Minibinder variants against human Golgin subfamily A member 7

The target is human Golgin subfamily A member 7: MRPQQAPVSGKVFIQRDYSSGTRCQFQTKFPAELENRIDRQQFEETVRTLNNLYAEAEKLGGQSYLEGCLACLTAYTIFLCMETHYEKVLKKVSKYIQEQNEKIYAPQGLLLTDPIERGLRVIEITIYEDRGMSSGR

The starting minibinder, the first template, is: SQVMMELAVLIMFAHQLLENARALLEAKNNGESPEYIESQARIIEEAVAMIEERRRELQQMPVKDPEDKQDMIRKLDFILSKIRETLEEIRQ

This is the structural model for those sequences.
């Protein structure tokens, strides 16, 4: 349970990156709204790590799944296997976002919202007002 | 939330089924046996039905932000409709 934060100052939405096909990938372009809050390299690493995790979700047994799973004997087996795989990866994403918020984003007045809460369309970053206490600690 | 997590899982699975359905249509157009095409289409249809059943259950479960949940359901329903369109094309 986190205490109430300062009023929201703004929000930034990181869009999908379609340049590498239909994968769930997000743009790594650093938004100007964050220049005074976090380091560009930290942001780019956050997004690249998320992109790598989502790529893991799309790796469904590799090459053998693409052609072999359609040969599976029952839809129930396919459904169960796929559900388990996707759930596992999405839980990794949720844990990573929690860690990033605790270690990097929350101390700078930012909050990453897990893209799952926005239907995997965007990464939402909430910007809270600076309380003017950055030099005090 | 658990409900939002499960909806995301269904969306990702539905996306995969759409890719499978499109690959199956391509296989049909390249002369793959009708028996193989029909058996694979049936498996996809059954998987869609399982997704639809779980979607109905999730729709009745409360969440913190009902608008986000409804958006996910609309996205899922759109993908499911595309799968059904592709399967219909396969059956022509």
């Amino acid at each position: 349970m986190r205490p109430q934060q300062a009023p929201v100052s703004g929000k930034v939405f990181i869009q999908r990156d379609y340049s590498s096909g239909t994968r769930c990938q997000f743009q790594t372009k650093f938004p100007a709204e964050l220049e005074n809050r976090i380091d560009r390299q930290q942001f780019e690493e956050t997004v690249r790590t998320l992109n790598n995790l989502y790529a893991e979700a799309e790796k469904l047994g590799g090459q053998s799944y693409l052609e072999g799973c359609l040969a599976c004997l029952t839809a129930y087996t396919i459904f169960l296997c796929m559900e388990t795989h996707y759930e596992k990866v999405l839980k990794k994403v949720s844990k990573y976002i929690q860690e990033q918020n605790e270690k990097i984003y929350a101390p700078q007045g930012l909050l990453l919202t897990d893209p799952i809460e926005r239907g995997l369309r965007v990464i939402e970053i909430t910007i809270y007002e600076d309380r003017g206490m950055s030099s005090g600690r | 939330s658990q409900v939002m997590m499960e909806l995301a899982v269904l969306i990702m699975f539905a996306h995969q089924l759409l890719e499978n359905a499109r690959a199956l249509l391509e296989a049909k157009n390249n002369g793959e046996s009708p028996e193989y095409i029909e058996s694979q289409a049936r498996i996809i249809e059954e998987a869609v039905a399982m997704i639809e059943e779980r979607r109905r259950e999730l729709q009745q479960m409360p969440v913190k932000d009902p608008e986000d949940k409804q958006d996910m359901i609309r996205k899922l329903d759109f993908i499911l409709s595309k799968i059904r369109e592709t399967l219909e094309e396969i059956r022509q």

All structures and binding outcomes described here are computed predictions, not measurements.

The first mutant carries Phe13→Met in binder helix 1, and its predicted binding is stronger. Phenylalanine lies against target Ile78, Phe79, Met82 and Tyr86. Methionine trades Ile78 for target Glu83, while binder Leu17 reaches target Met82. A flexible hydrophobic chain may fit this helical surface better than a rigid ring. This mutant becomes the template.

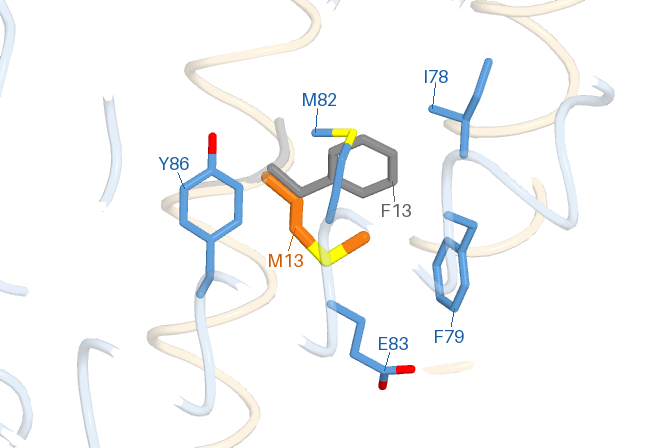
Binder Phe13→Met, with the old side chain gray, the new one orange, and target Ile78, Phe79, Met82, Glu83 and Tyr86 blue. The close-ups each come from a single predicted structure, whose polar contacts are dashed; the text goes by what most predictions agree on, which may be fewer bonds.

Met4→Leu, early in helix 1, is predicted to diminish binding. Both side chains touch target Glu117, so the local contacts do not explain the loss. Farther along, binder Glu19 loses its salt bridge to target Arg23. The template keeps Met4.

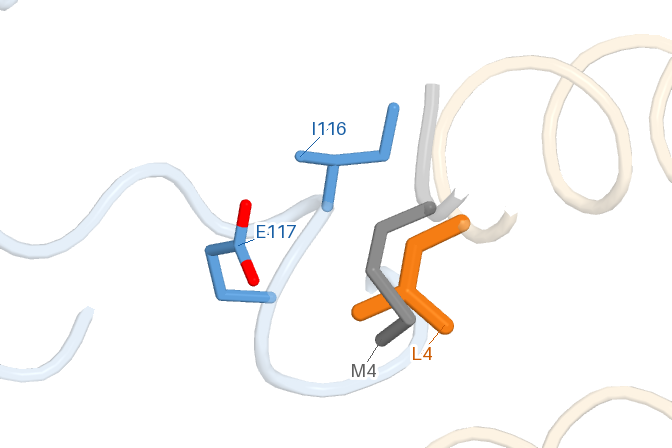
Binder Met4→Leu beside target Ile116 and Glu117.

Glu19→Val in helix 1 leaves predicted binding about the same and is not kept. Glutamate's hydrogen bond to target Thr22 and salt bridge to target Arg23 disappear, and valine only grazes the arginine. Binder His15 gains hydrogen bonds to both residues, which may compensate.

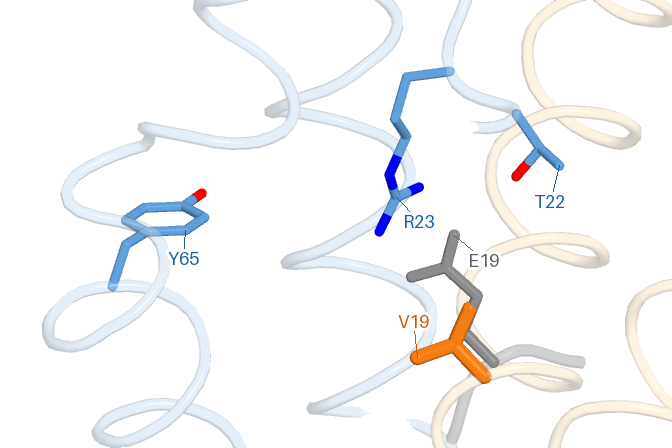
Binder Glu19→Val with target Thr22, Arg23 and Tyr65.

A mutant combining Gln16→Leu, Ile44→Phe and Asp68→His, one edit per helix, comes out behind in the prediction. Leu16 adds contacts with target Leu60, Gly61 and Leu66 but lacks glutamine's hydrogen bond to target Tyr86. Phe44 only brushes target Leu70, and His68 touches target Arg118 without aspartate's salt bridge. The lost polar pairings may outweigh the added packing, though no single edit can be blamed. None is kept.

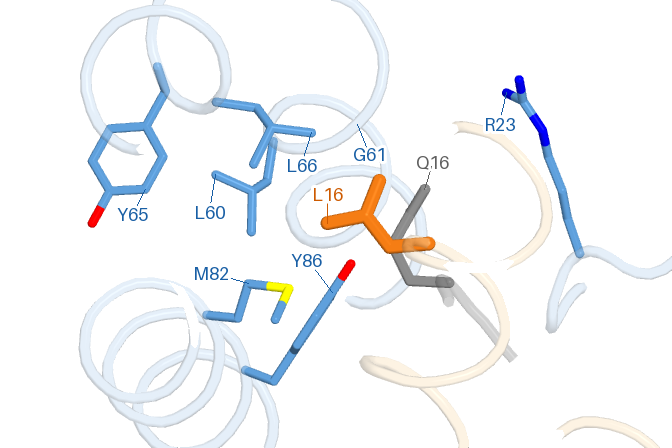
Binder Gln16→Leu among target Leu60, Gly61, Leu66, Met82 and Tyr86.

Met50→Tyr in helix 2 brings a predicted loss. Methionine rests on target Ala75, Tyr76 and Phe79; tyrosine retains only Tyr76 of these and hydrogen-bonds to target Glu83. The binder shifts, and its Met13 and Leu17 lose contact with target Met82, suggesting that the ring is hard to accommodate. Met50 stays.

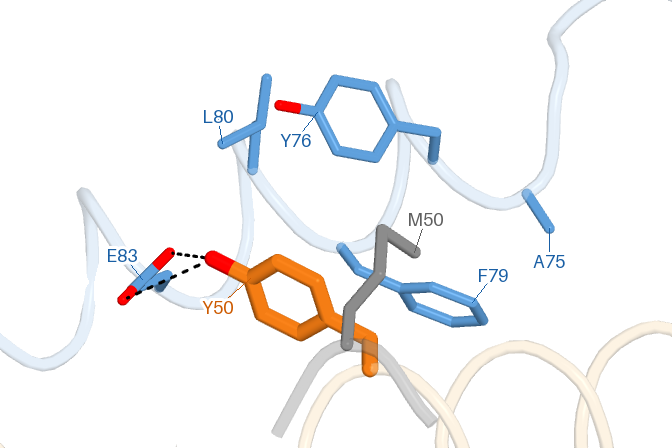
Binder Met50→Tyr with target Ala75, Tyr76, Phe79 and Glu83.

With Met4→Asn, the predicted effect is neutral. Asparagine preserves the contact with target Glu117 and adds hydrogen bonds to it and to the backbone of target Ile116. These may only repay the cost of taking an amide out of water. The template is unchanged.

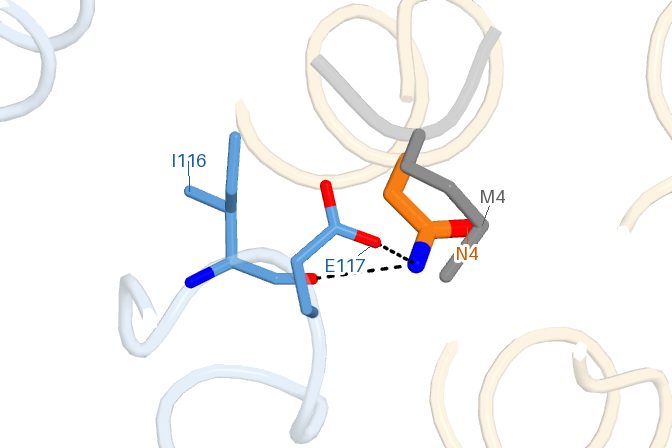
Binder Met4→Asn beside target Ile116 and Glu117.

Arg54→Ser in helix 2 comes out level in the prediction and is set aside. Arginine has no lasting target contact and serine scarcely reaches target Phe79, so the position appears peripheral.

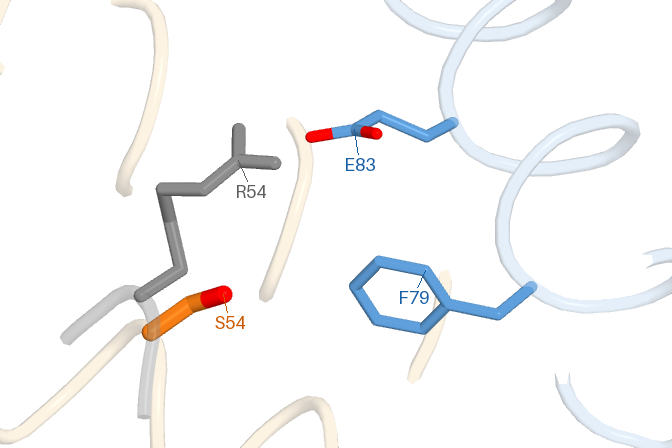
Binder Arg54→Ser with target Phe79 and Glu83.

For Met5→Gln, Gln40→Ile and Lys75→Gln together, in helices 1, 2 and 3, predicted binding is weaker. Met5 spans target Leu90, Lys91 and Ile116, whereas Gln5 holds only Ile116. Ile40 turns a glancing contact with target Leu70 into packing against it and Leu66, and Gln75 retains lysine's hydrogen bond to the backbone of target Gly119. Lost hydrophobic packing at position 5 is a plausible cause, but it is not isolated. All three edits are dropped.

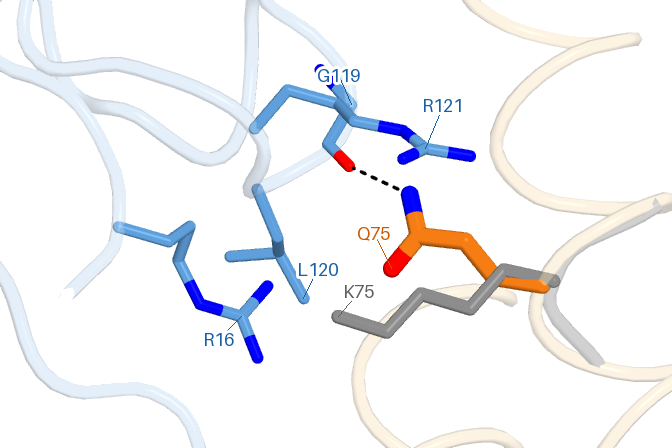
Binder Lys75→Gln, with the old binder overlaid on the new pose, near target Arg16, Gly119 and Arg121.

Lys75→Gln alone makes little predicted difference. It removes a positive charge near target Arg16 and Arg121, and the hydrogen bond moves from target Gly119 to Arg121, perhaps an even trade. The preceding loss therefore probably involves the other edits. The template keeps Lys75.

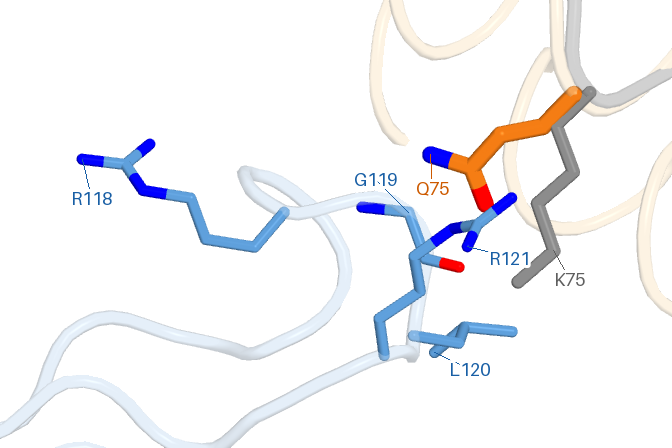
Binder Lys75→Gln with target Arg118, Gly119, Leu120 and Arg121.

Glu19→Pro is predicted neither to boost nor to diminish binding, and is not adopted. Proline gives up the bonds to target Thr22 and Arg23, while binder Tyr36, Gln40 and Glu46 gain contacts elsewhere. As with valine, glutamate's bonds seem dispensable.

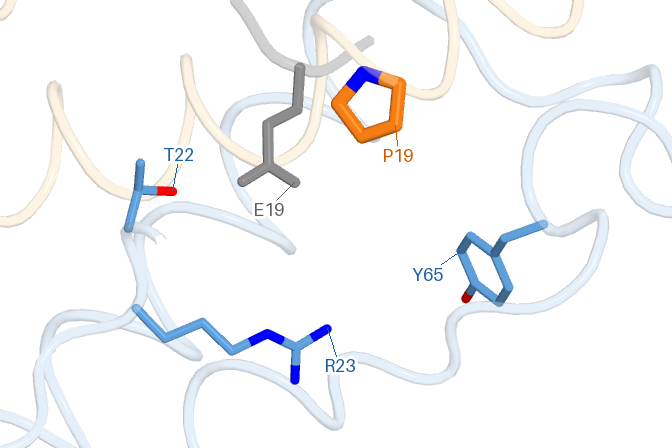
Binder Glu19→Pro with target Thr22, Arg23 and Tyr65.

Ala8→Phe in helix 1 has a negative predicted effect. Alanine touches target Ile116, and the ring also reaches target Tyr54, Ala57, Leu90 and Leu120. However, binder Met4, Met5 and Val9 lose their respective contacts with target Glu117, Lys91 and Glu87. The bulk may prop this end of the helix away from the target. Ala8 stays.

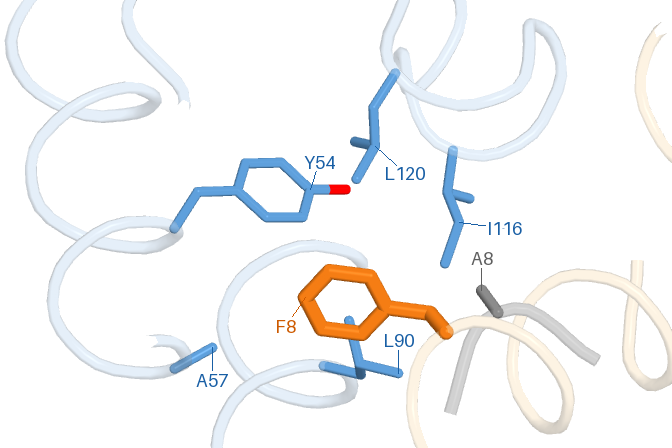
Binder Ala8→Phe among target Tyr54, Ala57, Leu90, Ile116 and Leu120.

His15→Asn and Glu19→Asp in helix 1, with Ser39→Arg in helix 2, give a slight predicted gain. Positions 15 and 39 have no persistent target contact before or after, and the shorter Asp19 loses the bonds to target Thr22 and Arg23. Binder Glu46 meets target Ala75, but it also does so in neutral mutants, so the contacts leave the gain unexplained. All three edits enter the template.

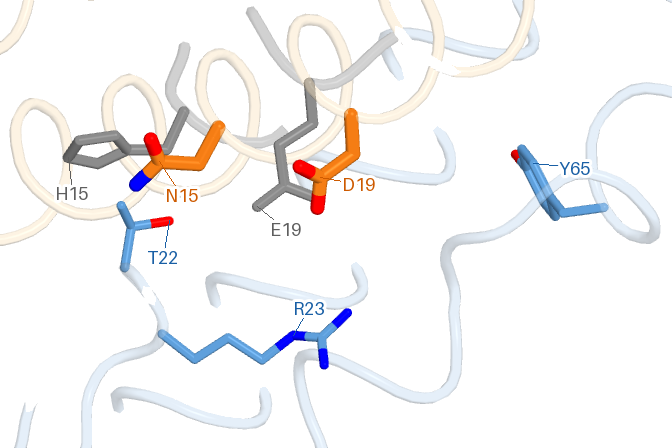
Binder Glu19→Asp and His15→Asn with target Thr22, Arg23 and Tyr65.

On this template, Lys75→Gln comes out slightly ahead in the prediction and is carried forward. Glutamine keeps the hydrogen bond to the backbone of target Gly119 while removing a like charge near target Arg16. Binder Asn15 now hydrogen-bonds to target Thr22 and binder Ile11 meets target Leu120, although binder Asp68 loses its salt bridge to target Arg118. Since the same edit is neutral on the earlier template, any benefit from easing repulsion seems to depend on the surroundings.

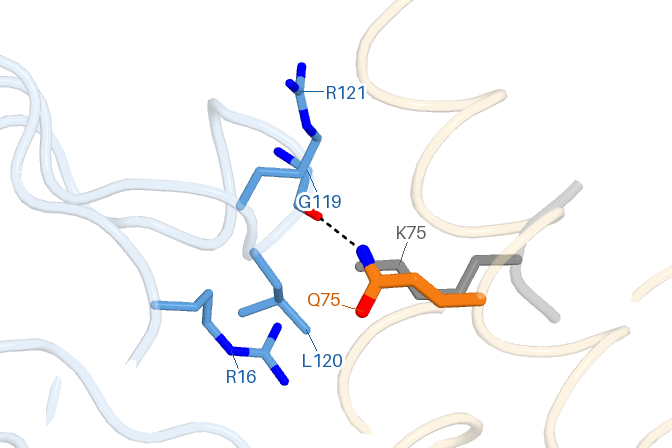
Binder Lys75→Gln with target Arg16, Gly119, Leu120 and Arg121.

Met12→Leu in helix 1 makes predicted binding slightly weaker. Both residues contact target Tyr86 and Leu90, but only methionine extends to target Tyr54. Branched leucine probably lacks the reach, and Met12 is retained.

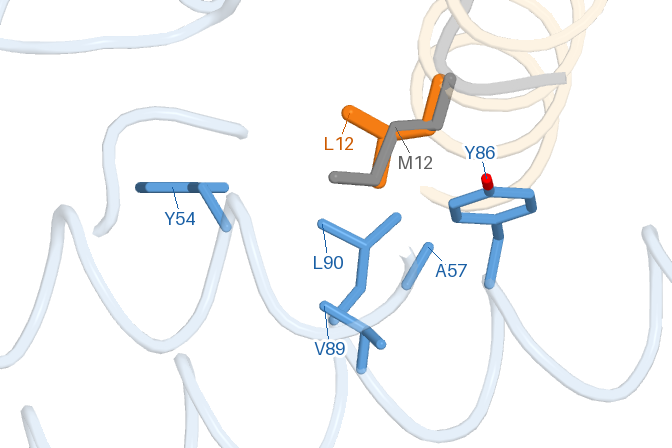
Binder Met12→Leu among target Tyr54, Tyr86 and Leu90.

Lys82→Met in helix 3 yields no clear predicted change. Methionine touches target Thr22 where lysine has no stable partner, while binder Ile43 loses target Ala75. The exchange seems to offer no net benefit, and the edit is left out.

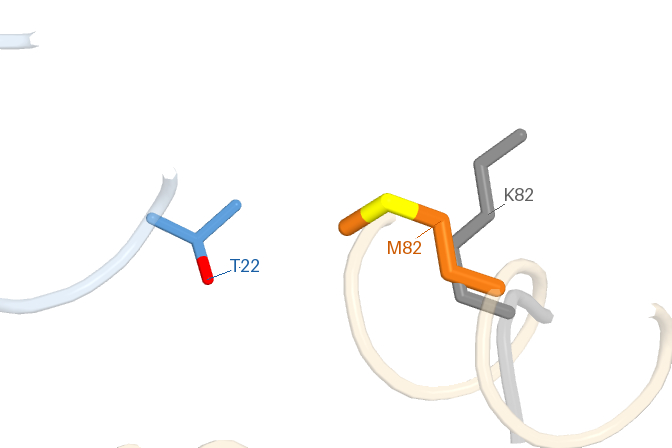
Binder Lys82→Met beside target Thr22.

Ala47→Ile in helix 2 is predicted to boost binding slightly. Alanine hardly reaches target Ala75 and Phe79, whereas isoleucine sits against both and adds target Ile78. It probably fills spare room on this hydrophobic patch, although binder Ile43 loses target Ala75 and binder Gln16 loses target Tyr86. Ile47 joins the template.

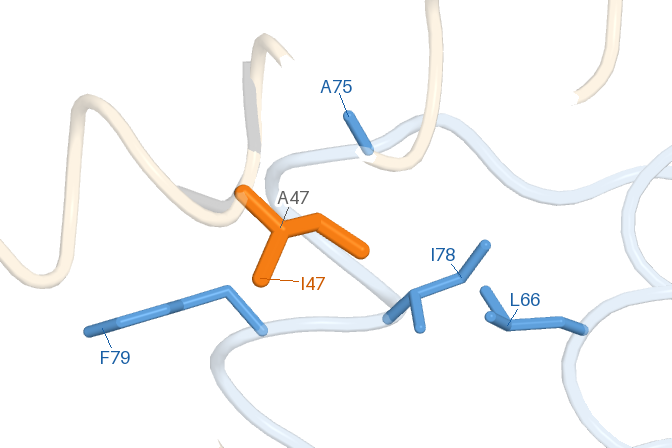
Binder Ala47→Ile with target Leu66, Ala75, Ile78 and Phe79.

Asn15→Arg in helix 1 results in a predicted loss. Asparagine lies against target Thr22 and Arg23, hydrogen-bonding to both the side chain and backbone of the threonine. Arginine keeps only the backbone bond and brings positive charge near target Arg16, while binder Phe78 and Ile79 lose contact with target Thr22. Repulsion and bulk may both contribute. Asn15 stays.

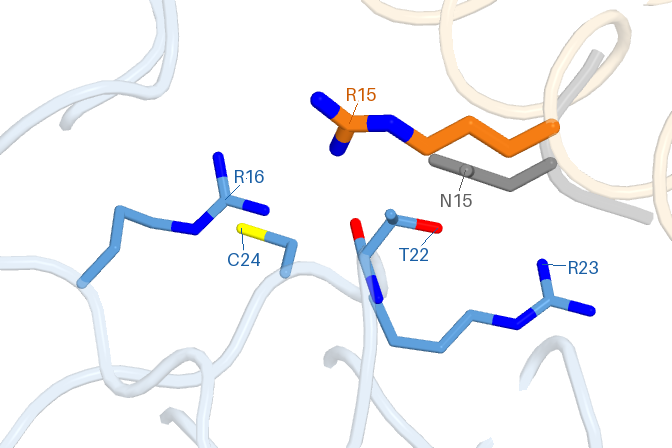
Binder Asn15→Arg with target Arg16, Thr22 and Arg23.

The best design overall carries Phe13→Met, His15→Asn, Glu19→Asp, Ser39→Arg, Ala47→Ile and Lys75→Gln: SQVMMELAVLIMMANQLLDNARALLEAKNNGESPEYIERQARIIEEIVAMIEERRRELQQMPVKDPEDKQDMIRQLDFILSKIRETLEEIRQ

Its predicted binding is far stronger than that of the starting design, and its interface is modelled with moderate confidence.

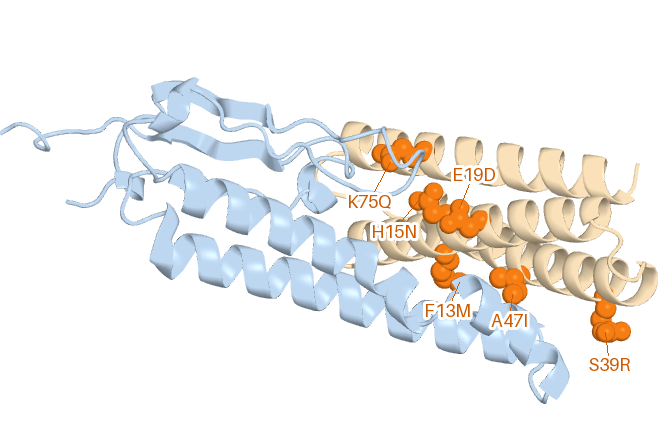
The final complex, with the target pale blue, the binder pale orange and the side chains that differ from the start as orange spheres.

Against the target's helices, the predictions favor hydrophobic side chains sized to the available room. Binder Met5, Ala8, Val9 and Met12 cover the surface formed by target Tyr54, Tyr86, Leu90 and Ile116, with a small residue preferred at position 8 and methionine slightly preferred to leucine at 12. Binder Met13, Leu17, Ile47 and Met50 cover the patch around target Ala75, Ile78, Phe79 and Met82. Aromatic rings at binder positions 8, 13 and 50 are best avoided, even when they add contacts.

Along the target's arginine-rich loops, the predictions lean toward neutral amides: binder Asn15 at target Thr22 and, more tentatively, binder Gln75 at the backbone of target Gly119. Binder Asp68 and Asp71 supply acidic partners for target Arg121, while positive charge near target Arg16 appears unfavorable. Binder positions 19, 54 and 82 tolerate the replacements tried, even though Asp19 pairs with target Arg23 in the final model. Binder position 4 accepts methionine or asparagine, but leucine there weakens predicted binding.